User: The target is 2-polyprenyl-3-methyl-5-hydroxy-6-metoxy-1,4-benzoquinol methylase from the Terrabacteria group.

Target sequence: MRERAAGVVELMDLPDCDPWRLDNTYRQFAVVNRVLGGWRRLYRRELLPMMTAGSGTATLLDIGSGGGDLAVMLARWAERDGLTLRITGIDPDPRAAAFASKRQPVRGVEFRQAHSGDLVQEGRTYDAVISNHVLHHLSADELQQLLAHSQILAAQKALHNDLRRSPIAYALFGVAALPFPRSYIRADGLTSIRRSYTPPELAAIAPPGWTVERSTTFHQVLAWRRN

Starting minibinder: GEIDRMIDFELRALRIAMRYLYRRLPDPSPANVRYIRRVIQMIFELWAARLEAQGASPRQLRRFERRFERLFRRMERAYLRRR

Co-folded model of the target and the binder:
């Protein structure tokens, strides 16, 4: 726990992982993201004001969207508030794209199999860029590239929410995830905590203009805002 | 049925979580009590949401809530006696 387990592979990322367990993992991420992710607070503090200050509509890029649960949840929260959040979710993993393509369509939400660099090459921009549980997967070079792409793609702000490495978070998640059998949630969640940065480590590698901000027991946010 | 077995399992897991937290934070200061309550509330919400996603009825969810709270109160009382 003192050092990042950056070389440890998550079971869901293996090419021969059980497709049923992977599908079950994506189905259950909605529960985990809703309760543990801190996104209700981020939505209210960061995304809602962006829509109310404008025309009632904003665009959002979700990098590493996986099965699409976060994007759908955010779009639904905006709709309940009488606002529109138009969300593009991207993930380079064809298995994540396949799961997302099976979802019931949600107005204003689309998913693409793509990398952030593809969108930069296309000249795309969004009012905000987010990611969830992506940073701990990236090499140092990949992380800097993601942050650079985020500044190009985001007109107003970029928010990268990720797990934080701590012994208490590791033990608590290990117990909290026990009732999630037949999925990769517990094993890969524990691996993800071990792969994650501490807040001081993340702050030390953050480029100028980026800040590490407080979140829940399990999460931290690497944020950039255009001024 | 299946939901009731899941509830029983989750209550056993709660004992494990609480024993860990009390061992990690042995002094029952007001700050430690508040922190443990916040963590346990988060665990409750996660497990209730999972039961609901698996088809638990409102009656089963109320039963889970009552059993969860009863177990938590009993273990918290024992923790507070450590003063």
């Amino acid at each position: 726990m003192r050092e990042r387990a950056a070389g440890v592979v998550e079971l869901m990322d293996l090419p021969d992982c059980d497709p049923w367990r992977l599908d079950n993992t994506y189905r259950q991420f909605a529960v985990v993201n809703r309760v543990l992710g801190g996104w209700r607070r981020l939505y209210r503090r960061e995304l809602l004001p962006m829509m109310t200050a404008g025309s009632g509509t904003a665009t959002l890029l979700d990098i590493g969207s996986g099965g699409g649960d976060l994007a759908v949840m955010l779009a639904r929260w905006a709709e309940r508030d009488g606002l529109t959040l138009r969300i593009t979710g991207i993930d380079p993993d064809p298995r994540a794209a396949a799961f997302a393509s099976k979802r019931q369509p949600v107005r204003g939400v689309e998913f693409r199999q793509a990398h952030s660099g593809d969108l930069v090459q296309e000249g795309r921009t969004y009012d905000a860029v987010i990611s969830n549980h992506v940073l701990h997967h990236l090499s140092a070079d990949e992380l800097q590239q993601l942050l650079a792409h985020s500044q190009i793609l985001a007109a107003q702000k970029a928010l990268h929410n990720d797990l934080r490495r701590s012994p208490i978070a590791y033990a608590l998640f290990g117990v909290a995830a026990l009732p999630f059998p037949r999925s990769y949630i517990r094993a890969d969640g524990l691996t993800s905590i071990r792969r994650s940065y501490t807040p001081p480590e993340l702050a030390a590698i953050a480029p100028p203009g980026w800040t590490v901000e407080r979140s829940t027991t399990f999460h931290q946010v690497l944020a950039w805002r255009r001024n | 049925g299946e939901i009731d077995r899941m509830i029983d399992f989750e209550l056993r897991a709660l004992r494990i979580a609480m024993r860990y937290l009390y061992r990690r934070l042995p002094d029952p200061s007001p700050a430690n009590v508040r922190y443990i309550r916040r963590v346990i509330q988060m665990i409750f919400e996660l497990w209730a949401a999972r039961l609901e996603a698996q088809g638990a009825s409102p009656r089963q969810l109320r039963r889970f809530e009552r059993r969860f709270e009863r177990l938590f109160r009993r273990m918290e009382r024992a923790y507070l006696r450590r003063r």

All structures and binding effects here are computed estimates, untested by experiment.

For the first round, assess whether mutating the binder from W to Y at position 47 is likely to gain or lose affinity.

Advisor: Likely to gain a great deal, making this the reference. Both rings touch target A176 and P179 and hydrogen-bond to the A176 backbone, so those contacts don't explain it. The smaller ring may let the helices settle better: binder Y20, R24 and I43 gain contacts with target L172, I168 and A176, respectively.

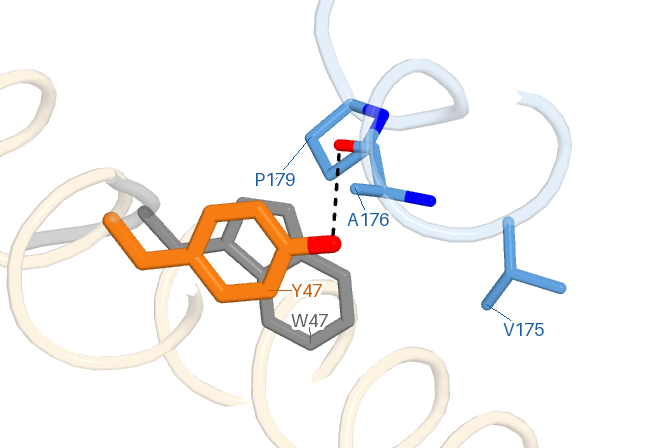
W to Y at position 47 beside target V175, A176 and P179, with the old side chain gray, the new orange and the target blue. Throughout, dashed lines are the polar contacts of just the one model drawn; the text goes by what most predictions agree on, which may be fewer bonds.

User: Say whether Y to W at position 20, I to M at 43 and A to Q at 49 raise binding.

Advisor: They don't; predicted binding drops sharply. Binder W20 and M43 keep the same partners and Q49 adds a hydrogen bond to target R34, while binder L46 loses target V32. No single mutation can be blamed.

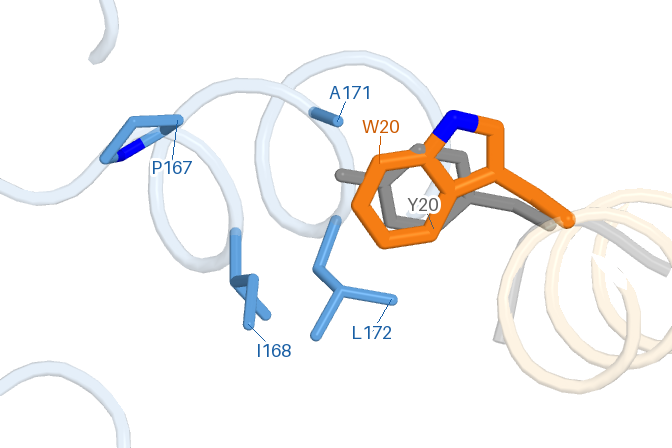
Y to W at position 20, near target I168, A171 and L172.

User: With R to Y at position 24, M to E at 42 and Y to F at 47, does the variant bind more tightly than the reference?

Advisor: No, less tightly in the prediction. Binder E42 trades nonpolar contacts with target L36 and F218 for contact with T216 and hydrogen bonds to T217. Binder F47 lacks the hydroxyl that bonds to target A176. Either could hurt, while position 24 still touches target I168.

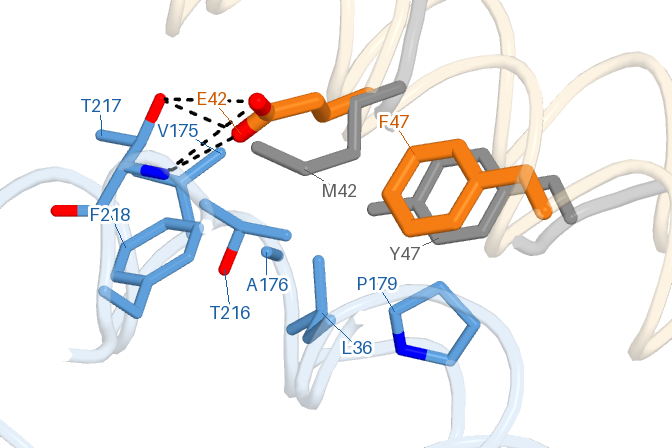
M to E at position 42 and Y to F at 47, with target L36, A176, T217 and F218.

User: Is the effect of F to R at position 9 on affinity positive, negative, or null?

Advisor: Null, as modeled, so the reference keeps F9. Its ring rests on target L178 and P179, whereas arginine finds no lasting partner. Binder A13 picks up target P179, perhaps compensating.

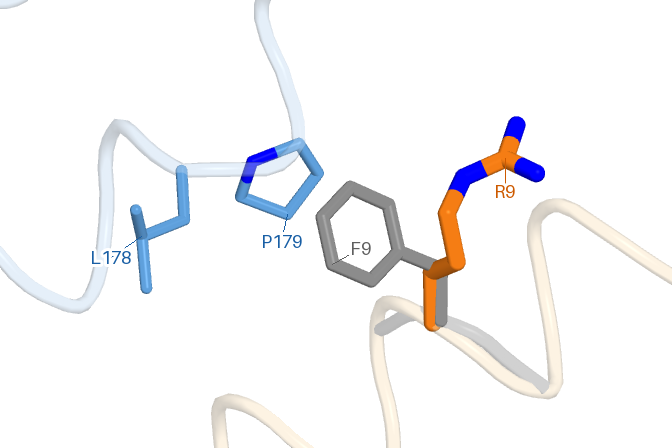
F to R at position 9, beside target L178 and P179.

User: I'm thinking about I to V at position 16, R to Y at 24 and R to I at 50. Worth it?

Advisor: Probably not; binding is predicted to fall. The binder's shorter V16 only grazes target V175, and binder I50 stays against target P179 and F180 but cannot hydrogen-bond to the P179 backbone. Position 24 keeps target I168. This round doesn't separate their effects.

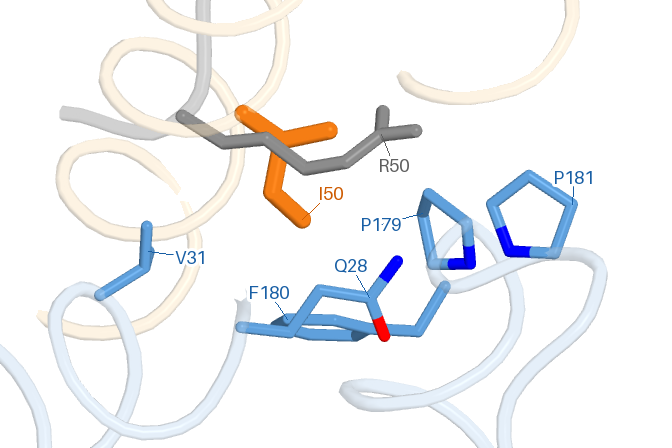
R to I at position 50, near target P179 and F180.

User: Assess whether M to Y at position 42 is likely to gain or lose affinity.

Advisor: Likely to lose a lot. Methionine lies against target L36 and F218, while tyrosine meets T216 instead. A rigid, bulky ring presumably fits poorly where a flexible chain can adapt.

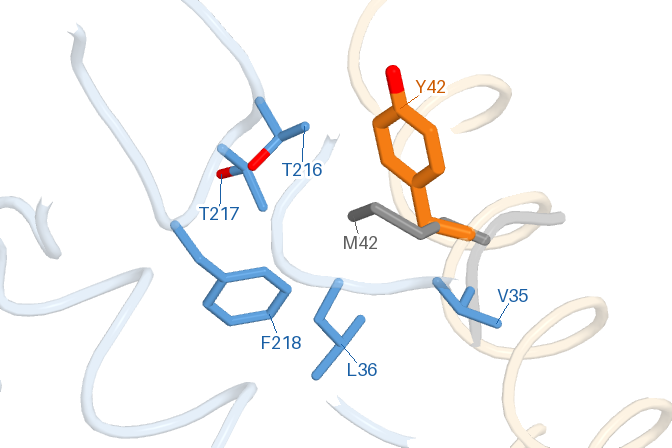
M to Y at position 42, with target L36, T216 and F218.

User: Say whether E to W at position 10, A to V at 17 and Y to L at 20 raise binding.

Advisor: They don't; they lower computed binding greatly. Binder W10 keeps target P179, and binder V17 sits more firmly on target L172 and V175. However, binder L20 loses target I168 and L172, and binder F9, V39 and L46 also shed contacts, suggesting a shifted fit.

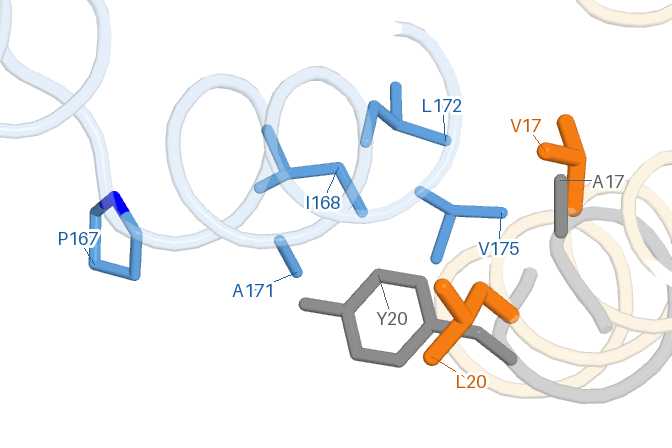
Y to L at position 20 and A to V at 17, near target I168, A171, L172 and V175.

User: Do Y to E at position 20, R to F at 24 and E to A at 45 give tighter binding than the reference?

Advisor: No, much weaker binding is expected. Binder F24 spreads across target P167, I168 and A171, but binder E20 hardly reaches the patch tyrosine covers. A carboxylate probably suits that nonpolar surface poorly, though it isn't tested alone. Position 45 stays marginal.

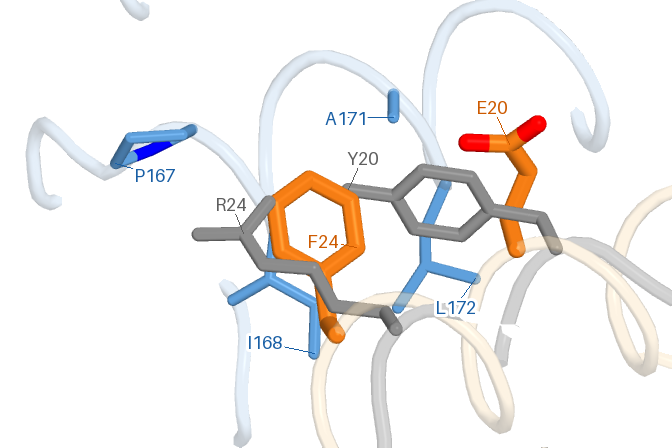
R to F at position 24 and Y to E at 20, with target P167, I168, A171 and L172.

User: Is the effect of F to L at position 9, Y to L at 35 and I to E at 43 positive, negative, or null?

Advisor: Strongly negative, by prediction. The binder can't be placed reliably, so its new contacts are unknown. In the reference, I43 rests on target A176, and burying a charge there is one plausible cause.

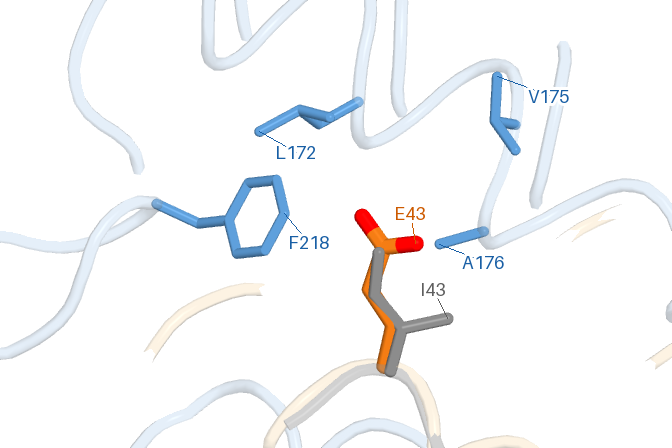
I to E at position 43, near target L172, A176 and F218.

User: How about F to R at position 9, A to L at 13 and V to P at 39? Worth it?

Advisor: Probably, yes. A gain in binding is predicted, and all three mutations join Y47 in the reference. Binder L13 covers target V175, L178 and P179, a hydrophobic patch alanine scarcely reaches. Binder R9 replaces ring packing with a hydrogen bond to the target's L178 backbone, and binder P39 retains target L172 and T217. Since R9 alone is neutral, leucine is a plausible but unproven contributor.

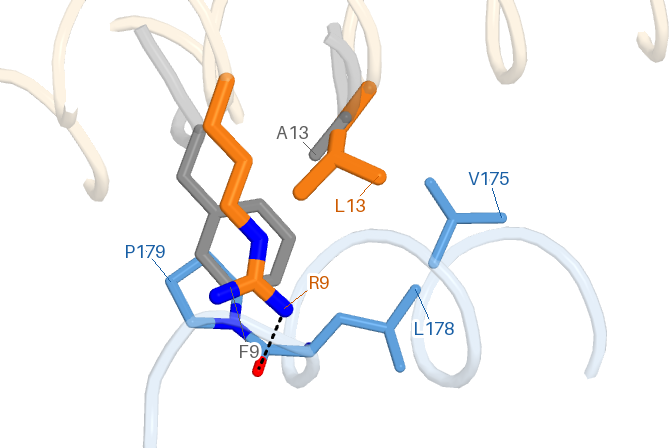
A to L at position 13 and F to R at 9, beside target V175, L178 and P179.

User: Assess whether Y to W at position 47, A to D at 49 and R to W at 50 are likely to gain or lose affinity.

Advisor: Likely neither; affinity probably holds, and the reference stays. Binder D49 forms a salt bridge with target R34, but hydrogen bonds to the target's V175 and P179 backbones disappear, as does some packing by binder L13. Gains and losses may cancel.

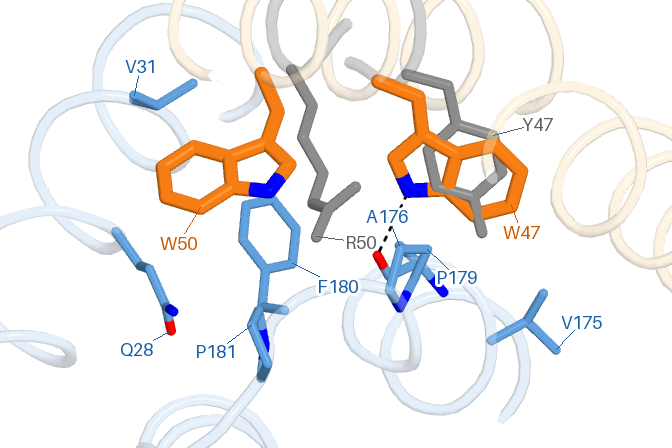
Y to W at position 47 and R to W at 50, with target Q28, A176, P179 and F180.

User: Say whether R to S at position 9 raises binding.

Advisor: It doesn't; modeled binding is flat, and R9 stays. Serine gives up the hydrogen bond to target L178, which suggests that bond adds little.

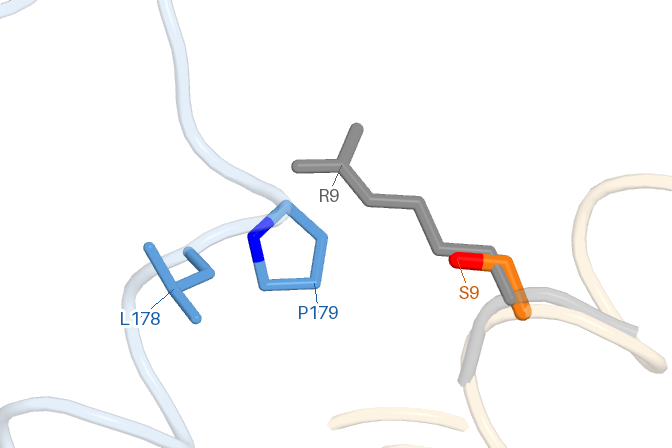
R to S at position 9, beside target L178 and P179.

User: With Y to T at position 20, does the variant bind more tightly than the reference?

Advisor: No, it is predicted to bind less tightly. Tyrosine leans on target A171, which threonine only brushes. The short, branched side chain probably lacks the reach, and it is also less suited to a helix.

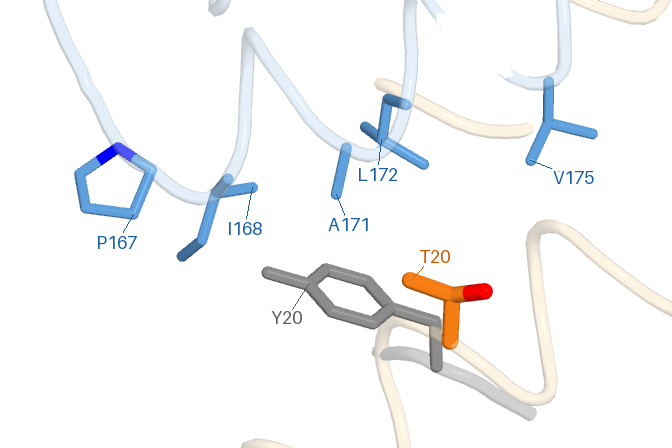
Y to T at position 20, near target I168, A171 and L172.

User: Is the effect of R to M at position 50 positive, negative, or null?

Advisor: Null in the prediction, so R50 remains. Methionine loses the backbone hydrogen bond but still lies along target P179 and F180. Packing by a long side chain may be enough here.

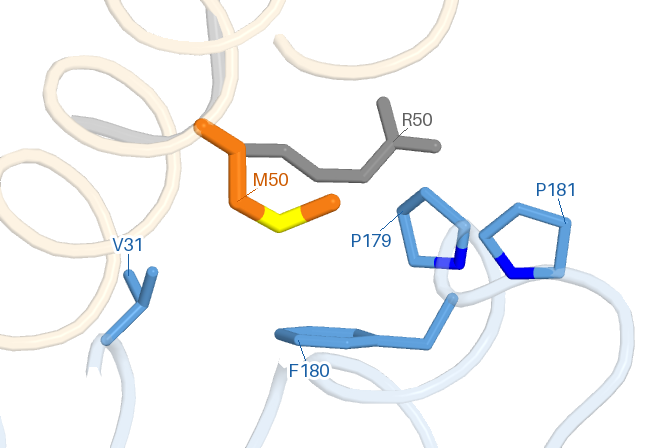
R to M at position 50, beside target P179 and F180.

User: I'm considering R to W at position 38, M to S at 42 and A to W at 49. Worth it?

Advisor: Probably not; binding is predicted to fall steeply. Binder W38 gains target R41 and T216, and binder W49 gains target V31 and R34. But the small S42 gives up methionine's packing against target L36, T216 and F218, and binder I43 loses target L172. Either a gap at 42 or the added bulk could be responsible.

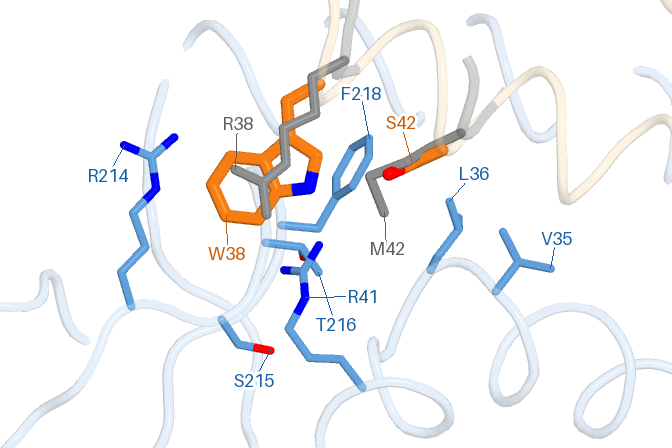
M to S at position 42 and R to W at 38, with target L36, R41, T216 and F218.

User: Assess whether R to Q at position 38 is likely to gain or lose affinity.

Advisor: Likely neither, leaving the reference unchanged. Arginine has no stable partner and glutamine merely skims target T217, so this position seems peripheral.

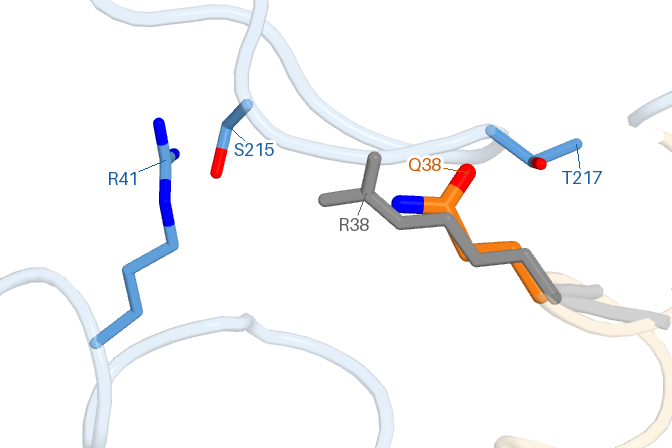
R to Q at position 38, near target R41, S215 and T217.

User: Say whether M to K at position 42 raises binding.

Advisor: It doesn't; expected binding is about level, and M42 stays. Lysine loses methionine's packing and only grazes target V35 and L36, so the contacts don't explain the tolerance. Perhaps a long, flexible shape matters more than those particular contacts.

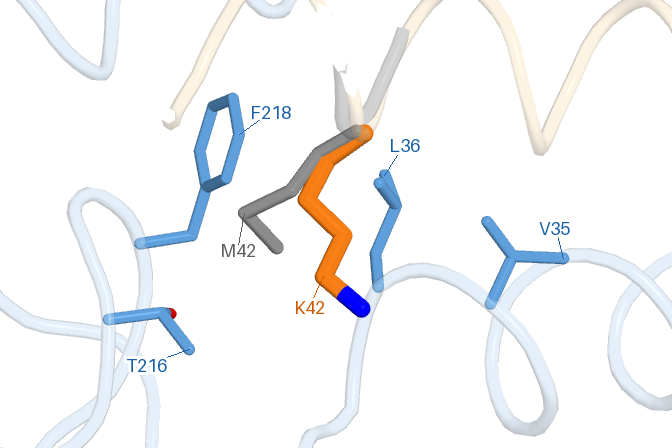
M to K at position 42, with target V35, L36, T216 and F218.

User: Which design is best overall?

Advisor: The one carrying F to R at position 9, A to L at 13, V to P at 39 and W to Y at 47. It is predicted to bind far better than the start, with a confidently modeled interface.

Final sequence: GEIDRMIDRELRLLRIAMRYLYRRLPDPSPANVRYIRRPIQMIFELYAARLEAQGASPRQLRRFERRFERLFRRMERAYLRRR

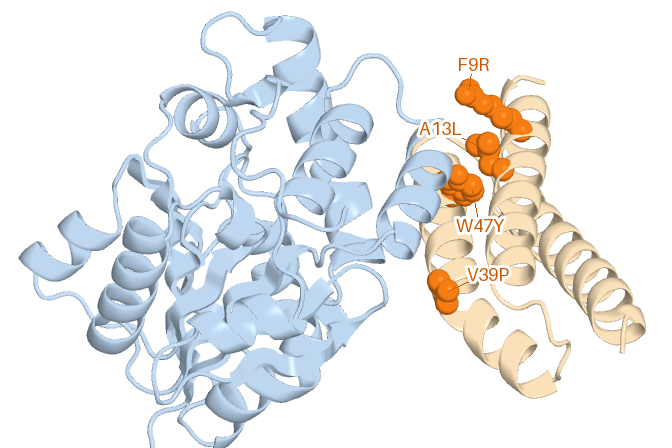
The final complex, with the target pale blue, the binder pale orange and the mutated side chains as orange spheres.

User: What does this target want from a binder?

Advisor: The predictions favor nonpolar coverage of the target from A171 to F180 and around V31, V32, V35, L36 and F218. The binder's first helix supplies L13, I16, Y20 and L21, and its second supplies P39, M42, I43, L46, Y47 and R50.

On the binder, they favor tyrosine over tryptophan at 47, where it hydrogen-bonds to the target backbone, along with tyrosine at 20 and a long, flexible chain at 42. Leucine at 13 and isoleucine at 43 look useful, though that evidence comes from combined mutations. Positions 9 and 38 tolerate some change, and 50 accepts methionine.

They argue against tyrosine at 42 and threonine at 20 and, less certainly, against glutamate at 20, 42 or 43, serine at 42 and removing the hydroxyl at 47.